The target is a YCII-related domain-containing protein from Sphingomonas.

Target sequence: MCVVLLTYTVPLDEIDAKMKAHMKWLDAGYEAGLFLASGRRVPRTGGVILVRGHRKEVEALVASDPFVGSGAAQAEVIEFNASQASDGFAELIA

Starting nanobody, numbered sequentially along the chain: QVQLQESGGGLVQAGGSLRLSCAASGSISSINLAGWYRQAPGKQREFVAISAGGFRYLAGSVKGRFTISRDNAKNTVYLQMNSLEPEDTAVYYCNVFVNDDLYWGQGTQVTVSA

This is the structural model for those sequences.
């Protein structure tokens, strides 16, 4: 399992201009069952994506994000072993 | 304007192999994110494989039997399907993320006979 932390490196108006492309990229990840949840950080300094996979593989996937590929955001990928989950998420346990 | 054309489907006996192709045409430079999905009659579309850069991920039901690959010079994504089983019978769809949008193909039928 991975947590992807996106941190914006450009003003929000440039982020908003790329938002539709980023949302379409997210659609591909959700279609593949790789993305479990995603959303904006509070305060709005970036985003968070919960992703299936190992760190190196998820880093390669995230490089295709329009935010990351354009340099509008930087990504940090944190891998963890899911050892506990609520009932609807038991399949995530390593 | 991007158009996807799947090909390589057909009828094959169980244990056989097929290679599906998804060719992208139009104003594109390269494919960075692409996937394969399938839908059997009366079932929901399910994930088969995805490729992004060096990342490749396959559904558990096809892992070890199927391989996804890309030829960026031809703007084509491939699905190599080996050791086919009757339950692999479905319409196979490709999608690609390119030009800041997600595009879907029209599908190609794969039928695996016992």
């Amino acid at each position: 399992m991975c947590v992807v932390l996106l941190t914006y490196t450009v003003p929000l108006d440039e982020i908003d201009a790329k938002m539709k492309a980023h949302m379409k990229w997210l659609d591909a990840g959700y279609e593949a069952g790789l993305f479990l949840a995603s959303g904006r950080r509070v305060p709005r300094t970036g985003g968070v994506i919960l992703v299936r996979g190992h760190r190196k593989e998820v880093e390669a996937l995230v490089a295709s994000d329009p935010f990351v590929g354009s340099g509008a955001a930087q990504a940090e990928v944190i891998e963890f072993n899911a050892s506990q989950a609520s009932d609807g998420f038991a399949e995530l346990i390593a | 304007q991007v158009q996807l054309q799947e090909s390589g489907g057909g009828l094959v006996q169980a244990g056989g192999s097929l290679r599906l192709s998804c060719a992208a045409s139009g104003s594109i430079s390269s494919i960075n994110l692409a996937g394969w999905y399938r839908q059997a009659p009366g079932k929901q579309r399910e994930f088969v494989a995805i490729s992004a850069g060096g990342f490749r991920y396959l559904a558990g039901s096809v892992k070890g039997r199927f391989t996804i690959s890309r030829d960026n010079a031809k703007n084509t994504v491939y699905l190599q399907m080996n050791s086919l089983e009757p339950e692999d019978t479905a319409v196979y769809y490709c999608n690609v993320f390119v030009n800041d949008d997600l595009y879907w193909g029209q599908g190609t039928q794969v039928t695996v006979s016992a």

All structures and binding outcomes here are computed predictions, not measurements.

Q: What do the binder mutations L33M and L102I do? Leu33 in CDR1 rests on the target's Ala28, and Leu102 in CDR3 on its Asp27 and Ala28.

A: The variant comes out behind in the prediction, so the starting design remains the parent sequence. Met33 adds the target's Trp25 and binder Asp101 forms a salt bridge with target Lys24, but Ile102 only grazes Lys24 and binder Trp104 leaves target Glu31. The lost packing along this helix may outweigh the gains.

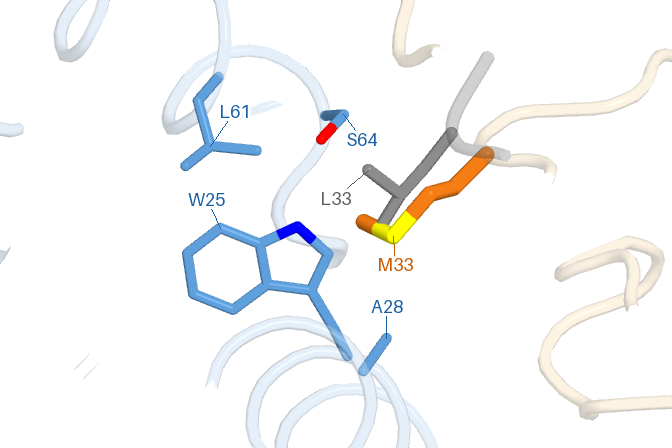
L33M near target Trp25 and Ala28, with the old side chain gray, the new one orange and target residues blue. Here and below, any dashes link polar atoms that lie close in one sampled model; the discussion ignores those that don't recur across predictions.

Q: How does the CDR1 pair N32Y and L33G fare? Asn32 just brushes the target's Ser64, while Leu33 covers its Ala28.

A: The pair is expected to hurt badly, and no reliable complex emerges. Glycine removes a hydrophobic side chain and may loosen the loop, though the tyrosine could contribute too.

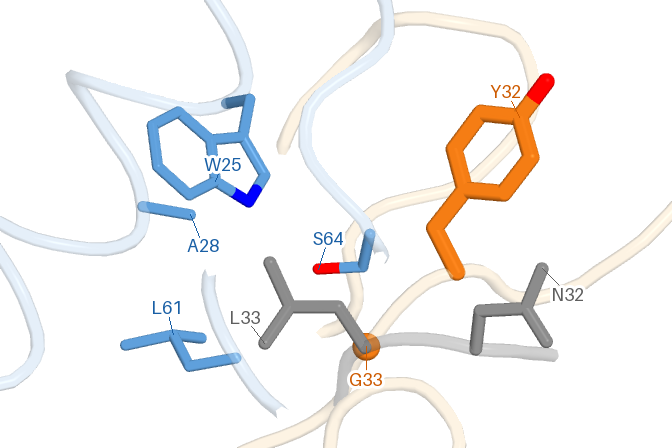
L33G and N32Y near target Trp25, Ala28, Leu61 and Ser64.

Q: What about F97Y with L102Q in CDR3? Phe97 sits against the target's Lys24, Trp25 and Pro66, and Leu102 against its Asp27 and Ala28.

A: This trial is predicted to be strongly deleterious, with no dependable docked position. Both mutations add polar groups, which may be costly to bury against this largely nonpolar patch.

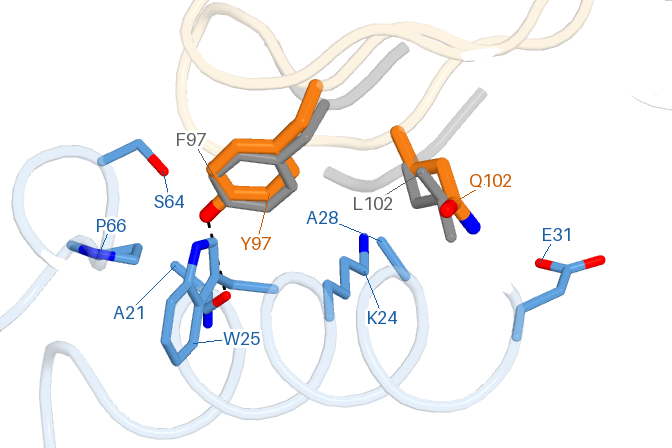
F97Y and L102Q near target Lys24, Trp25, Ala28 and Pro66.

Q: Can CDR3 take D100N and D101S? Asp100 lies on the target's Ala21, and Asp101 is at the fringe of its Lys24.

A: The modelled interaction gets much weaker, and the binder's placement becomes uncertain. Removing both negative charges plausibly costs attraction to the lysine-rich stretch around target Lys24.

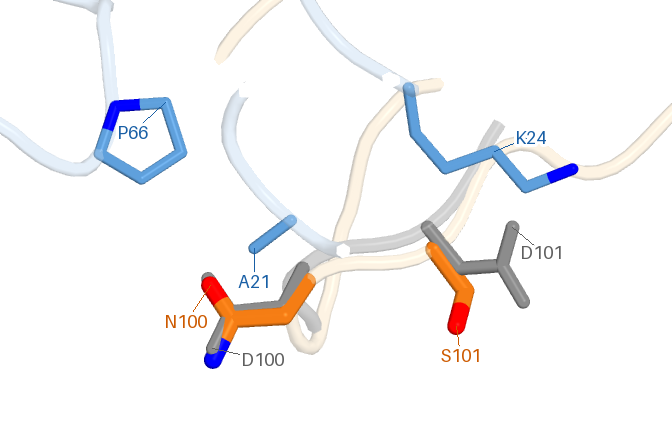
D100N and D101S near target Ala21, Lys24 and Pro66.

Q: What follows from F97E and D100S? The binder's Phe97 contacts target Lys24, Trp25 and Pro66, and its Asp100 contacts target Ala21.

A: The variant falls far behind in the prediction and has no trustworthy pose. A carboxylate is probably a poor substitute for an aromatic ring beside tryptophan and proline, although losing Asp100 may also matter.

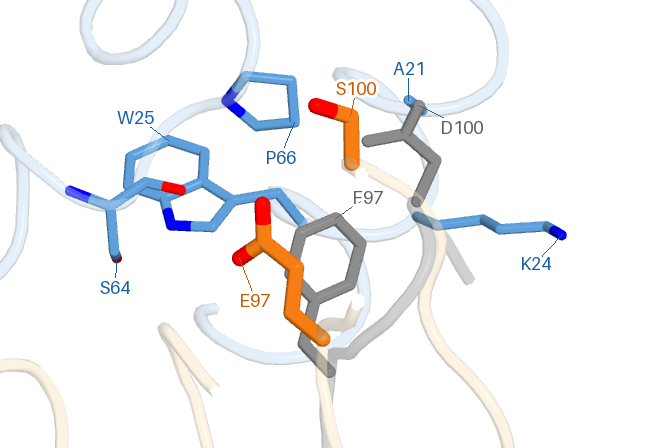
F97E and D100S near target Ala21, Lys24, Trp25 and Pro66.

Q: How do N32H and Y57K compare with the parent sequence? Binder Asn32 skims the target's Ser64, and Tyr57 in CDR2 leans on its Leu34.

A: They are predicted to be neutral and are not kept. His32 stays marginal and Lys57 still meets Leu34, suggesting that lysine's hydrocarbon stem can stand in for the ring.

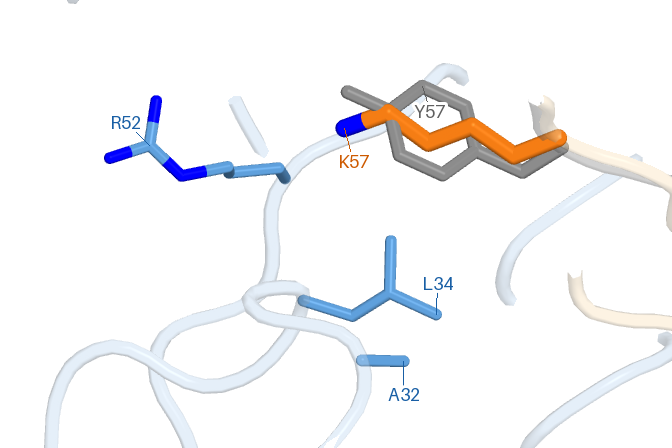
Y57K near target Ala32, Leu34 and Arg52.

Q: What happens with F55V and D101E? Phe55 in CDR2 lies across the target's Leu34 and Glu57, while binder Asp101 hardly reaches target Lys24.

A: The two are expected to hurt a great deal, leaving no convincing complex. Glu101 keeps its charge, so the likelier cause is a valine too short to fill the ring's space.

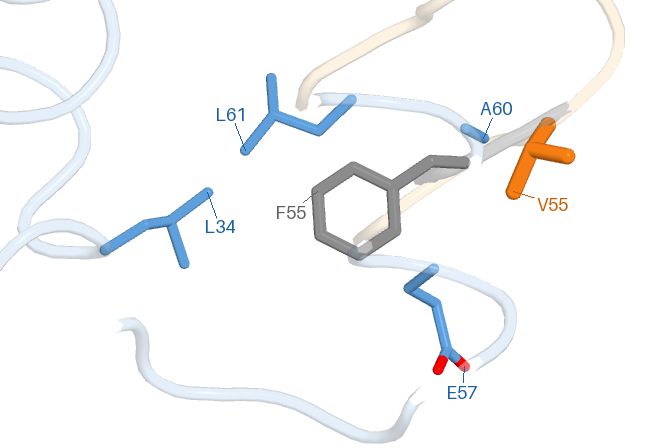
F55V near target Leu34, Glu57, Ala60 and Leu61.

Q: And D100T with D101K? These binder aspartates sit on the target's Ala21 and at the edge of its Lys24, respectively.

A: The prediction puts this variant far behind, without a settled binding position. The loop tip turns from negative to positive, and target Lys20 and Lys24 may repel it.

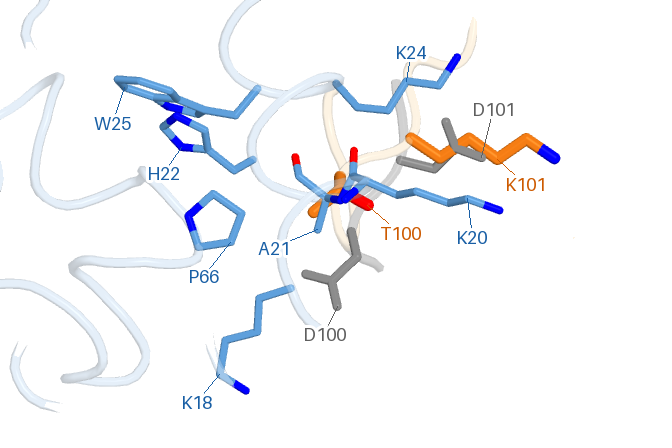
D100T and D101K, laid onto the earlier design's pose, near target Lys20, Ala21 and Lys24.

Q: What comes of N32Y and G54Y? Binder Asn32 lightly touches the target's Ser64, and Gly54 in CDR2 has no consistent partner.

A: The modelled interaction gets weaker. Tyr32 remains peripheral, while Tyr54 lies on target Lys56 and Ala60 and hydrogen-bonds to the Lys56 backbone. Binder Asp101 gains a salt bridge to target Lys24, but Leu102 loses target Asp27. The added bulk may shift the binder slightly, though the contacts do not clearly explain the decline.

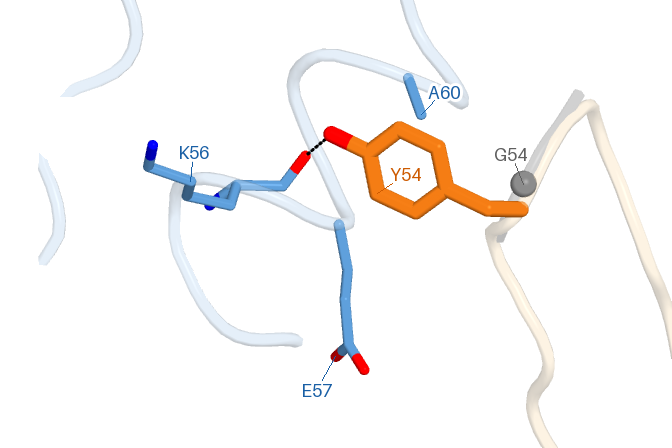
G54Y near target Lys56, Glu57 and Ala60.

Q: What is the effect of A52S and D100Y? Ala52 in CDR2 meets the target's Leu61, and binder Asp100 meets its Ala21.

A: They are predicted to be deleterious. Ser52 keeps Leu61, Tyr100 extends to target Pro66 as well as Ala21, and binder Asp101 pairs with target Lys24. The cost may lie in placing a hydroxyl against leucine or in losing a negative charge.

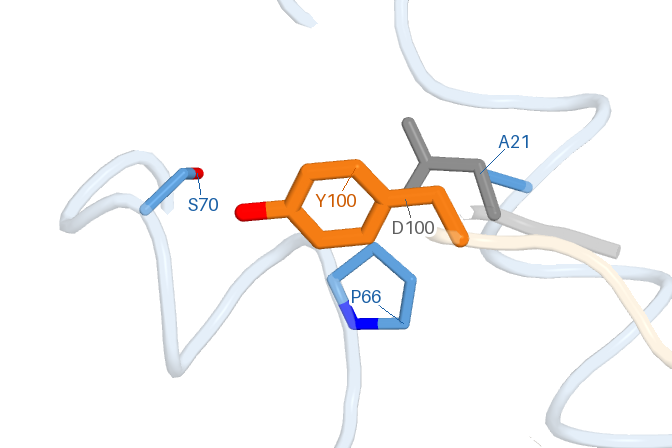
D100Y near target Ala21, Pro66 and Ser70.

Q: How does CDR2 respond to F55D and Y57E? Both original rings lie on the target's Leu34, and Phe55 also contacts its Glu57.

A: The modelled interaction weakens sharply, and no pose can be trusted. The new carboxylates probably cover leucine poorly and repel the target's glutamate.

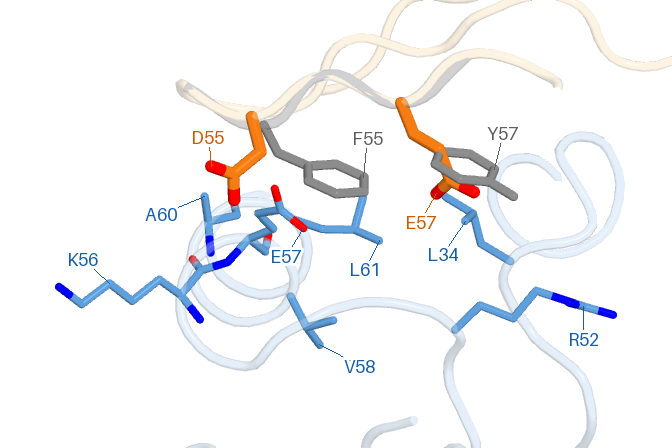
F55D and Y57E, laid onto the earlier design's pose, near target Leu34, Arg52 and Glu57.

Q: What do N32K and Y57R bring? Binder Asn32 grazes the target's Ser64, and Tyr57 rests on its Leu34.

A: The pair comes out ahead in the prediction, and this variant becomes the parent sequence. Lys32 still only grazes Ser64. Arg57 keeps Leu34, lies against target Arg52, hydrogen-bonds to its backbone and forms a salt bridge with target Glu57. Arginine's long stem and charged tip seem to suit this mixed surface, but its share cannot be separated from that of Lys32.

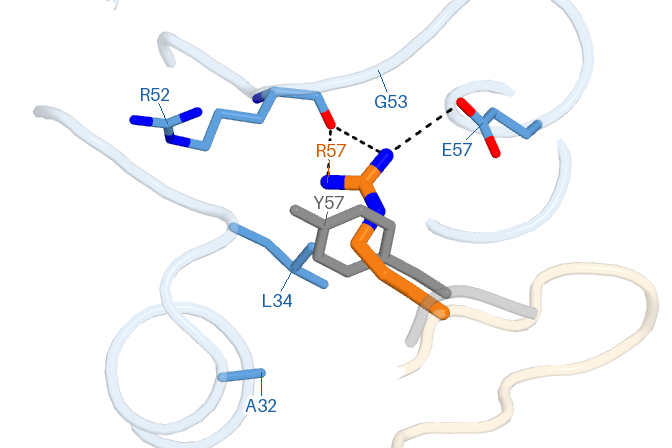
Y57R near target Leu34, Arg52 and Glu57.

Q: What about S29D with G54S? Ser29 in CDR1 makes no lasting target contact, and binder Gly54 now just reaches the target's Ala60.

A: These mutations are predicted to be beneficial, and both join the parent sequence. Asp29 has no stable partner and Ser54 only brushes Ala60, so contacts do not explain the gain. A steadier loop or altered overall charge is possible.

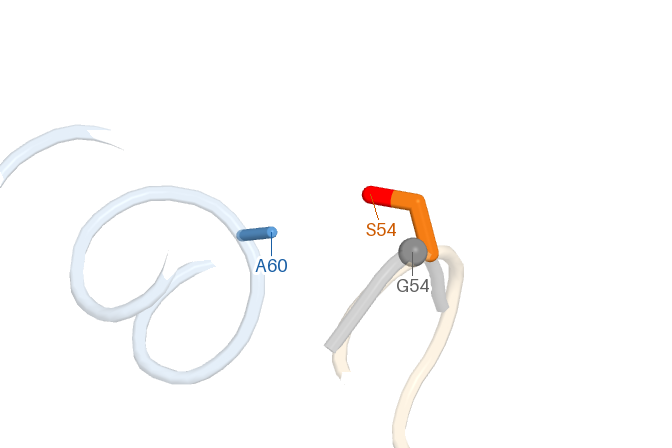
G54S beside target Ala60.

Q: How do F55L and R57A fare? Binder Phe55 now spans target Leu34, Glu57 and Leu61, while Arg57 engages target Leu34, Glu57 and the Arg52 backbone.

A: They are expected to hurt. Leu55 holds Glu57 and Leu61 but misses Leu34, and Ala57 has no persistent contact. Uncovering the target's Leu34 from both sides is a likely cause.

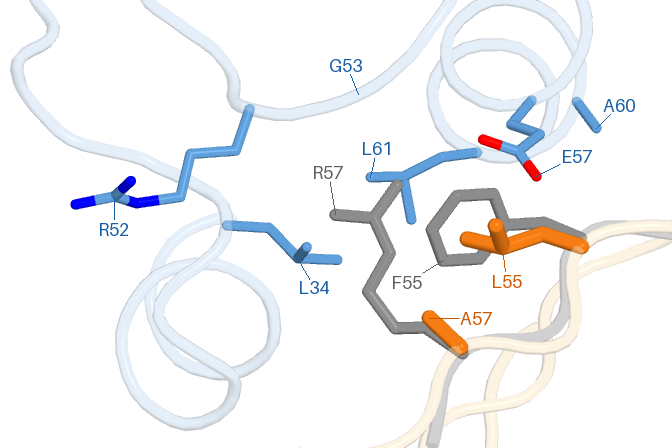
F55L and R57A near target Leu34, Arg52, Glu57 and Leu61.

Q: What changes with R56I and R57K in CDR2? Binder Arg56 skims the target's Glu57, whereas Arg57 bridges to it, bonds to the target's Arg52 backbone and covers its Leu34.

A: The variant comes out level in the prediction, and the parent sequence stays. Ile56 remains marginal, and Lys57 keeps only Leu34. This suggests that arginine's polar bonds matter less than their appearance implies, unless Ile56 compensates.

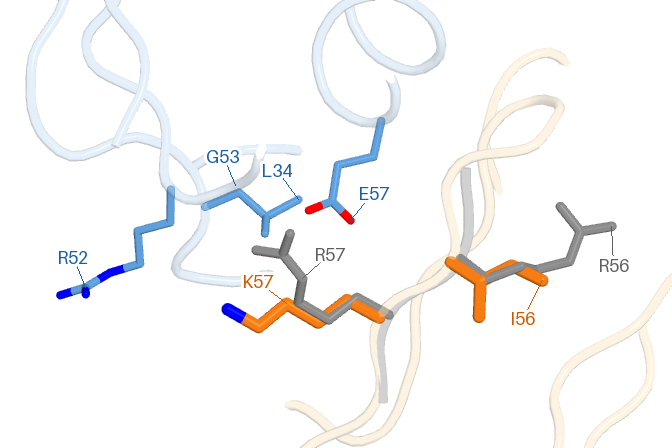
R57K and R56I near target Leu34, Arg52 and Glu57.

Q: What results from S54T and F55G? Binder Ser54 lightly touches the target's Ala60, and Phe55 covers its Leu34, Glu57 and Leu61.

A: The modelled interaction gets weaker. Thr54 has no steady partner, and Gly55 merely brushes Ala60. Binder Leu33 moves from target Ala28 to Leu61 and Ser64, and Arg57 loses its backbone hydrogen bond. The binder appears to resettle around the gap left by the ring.

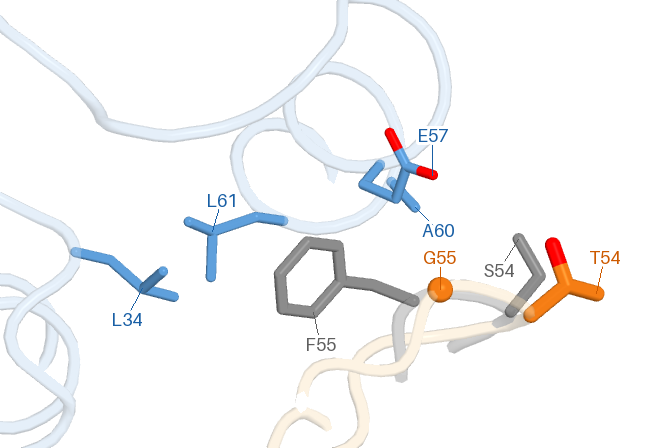
F55G and S54T near target Leu34, Glu57, Ala60 and Leu61.

Q: How does R57T combine with D100N? Binder Arg57 contacts target Leu34, Arg52 and Glu57, and Asp100 sits on target Ala21.

A: The combination is predicted to be severely deleterious. Thr57 scarcely reaches Leu34, while Asn100 keeps Ala21 but has no charge. Lost packing in CDR2 and weaker attraction in CDR3 may add together.

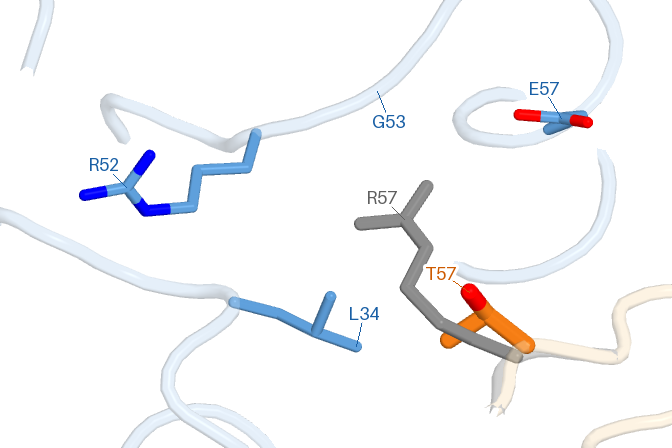
R57T near target Leu34, Arg52 and Glu57.

Q: What do S54N and F97L do? Binder Ser54 borders the target's Ala60, and Phe97 nestles against its Lys24, Trp25 and Pro66.

A: This variant comes out behind in the prediction. Asn54 stays at the edge of Ala60, and Leu97 retains Lys24 and Trp25 but loses Pro66. Leucine is hydrophobic, yet probably too small to span this site.

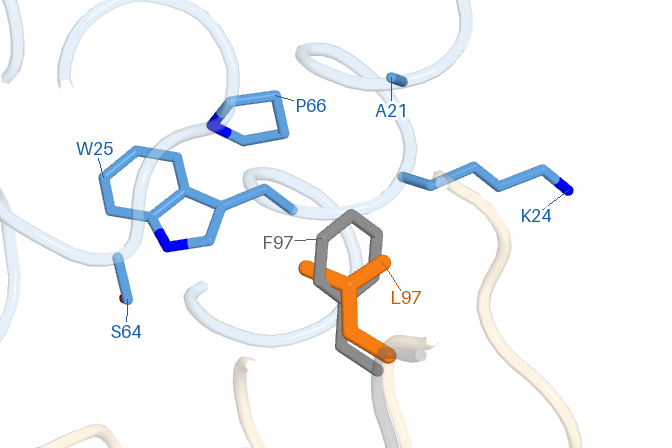
F97L near target Lys24, Trp25 and Pro66.

Q: What happens with R56H and R57I? Binder Arg56 grazes the target's Glu57, while Arg57 lies on its Leu34 and makes polar bonds with Glu57 and the Arg52 backbone.

A: The pair is predicted to be neutral and is not carried forward. His56 has no regular contact, and Ile57 lies against target Leu34 and Glu57. Binder Leu33 trades target Ala28 for Leu61 and Ser64, Phe55 gains target Lys56, and Ile50 loses target Ala32 and Leu34. Nonpolar packing appears able to replace arginine's bonds, with some repositioning.

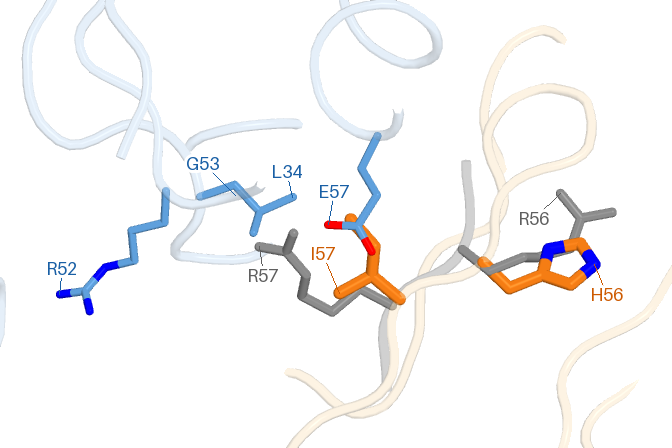
R57I and R56H near target Leu34, Arg52 and Glu57.

Q: Which design is best overall?

A: It is the parent sequence carrying S29D, N32K, G54S and Y57R. It comes out far ahead of the starting design in the prediction, with a confidently modelled interface.

Final sequence: QVQLQESGGGLVQAGGSLRLSCAASGSIDSIKLAGWYRQAPGKQREFVAISAGSFRRLAGSVKGRFTISRDNAKNTVYLQMNSLEPEDTAVYYCNVFVNDDLYWGQGTQVTVSA

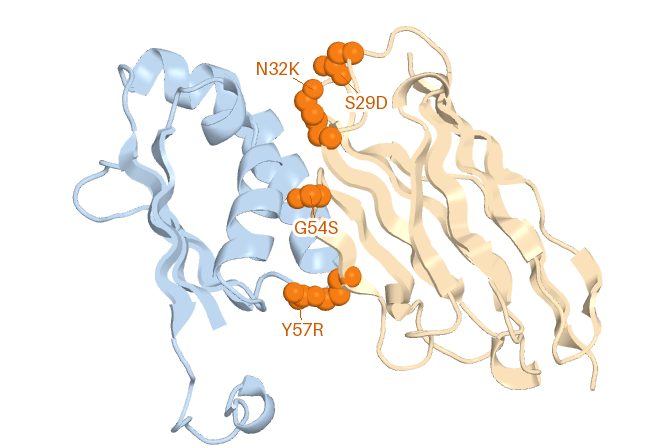
The whole final complex, with the target pale blue, the binder pale orange and side chains that differ from the start as orange spheres.

Q: What does this target want from a binder?

A: The predictions favor hydrophobic coverage of its helical face, with phenylalanine at binder position 97 against target Lys24, Trp25 and Pro66, and at position 55 against target Leu34, Glu57 and Leu61. Binder Leu33 and Leu102 cover target Ala28, and the small Ala52 meets target Leu61. Framework residues, untested here, complete the interface: Tyr37, Phe47 and Trp104 gather around target Glu31 and Ala32, alongside Ile50 of CDR2, and Arg45 forms a salt bridge with Glu31.

At binder position 57, the predictions favor a side chain large enough to lie on target Leu34. Arginine also makes polar bonds, but variants with lysine or isoleucine keep pace. They also favor retaining Asp100 and Asp101 near the target's lysines, while binder position 56 appears tolerant.

Things to avoid are smaller or more polar replacements for the phenylalanines, short or acidic residues at binder position 57, and removal of CDR3's negative charge. Added contacts alone do not ensure stronger predicted binding. Since every trial changes two residues, these preferences for individual positions remain inferences.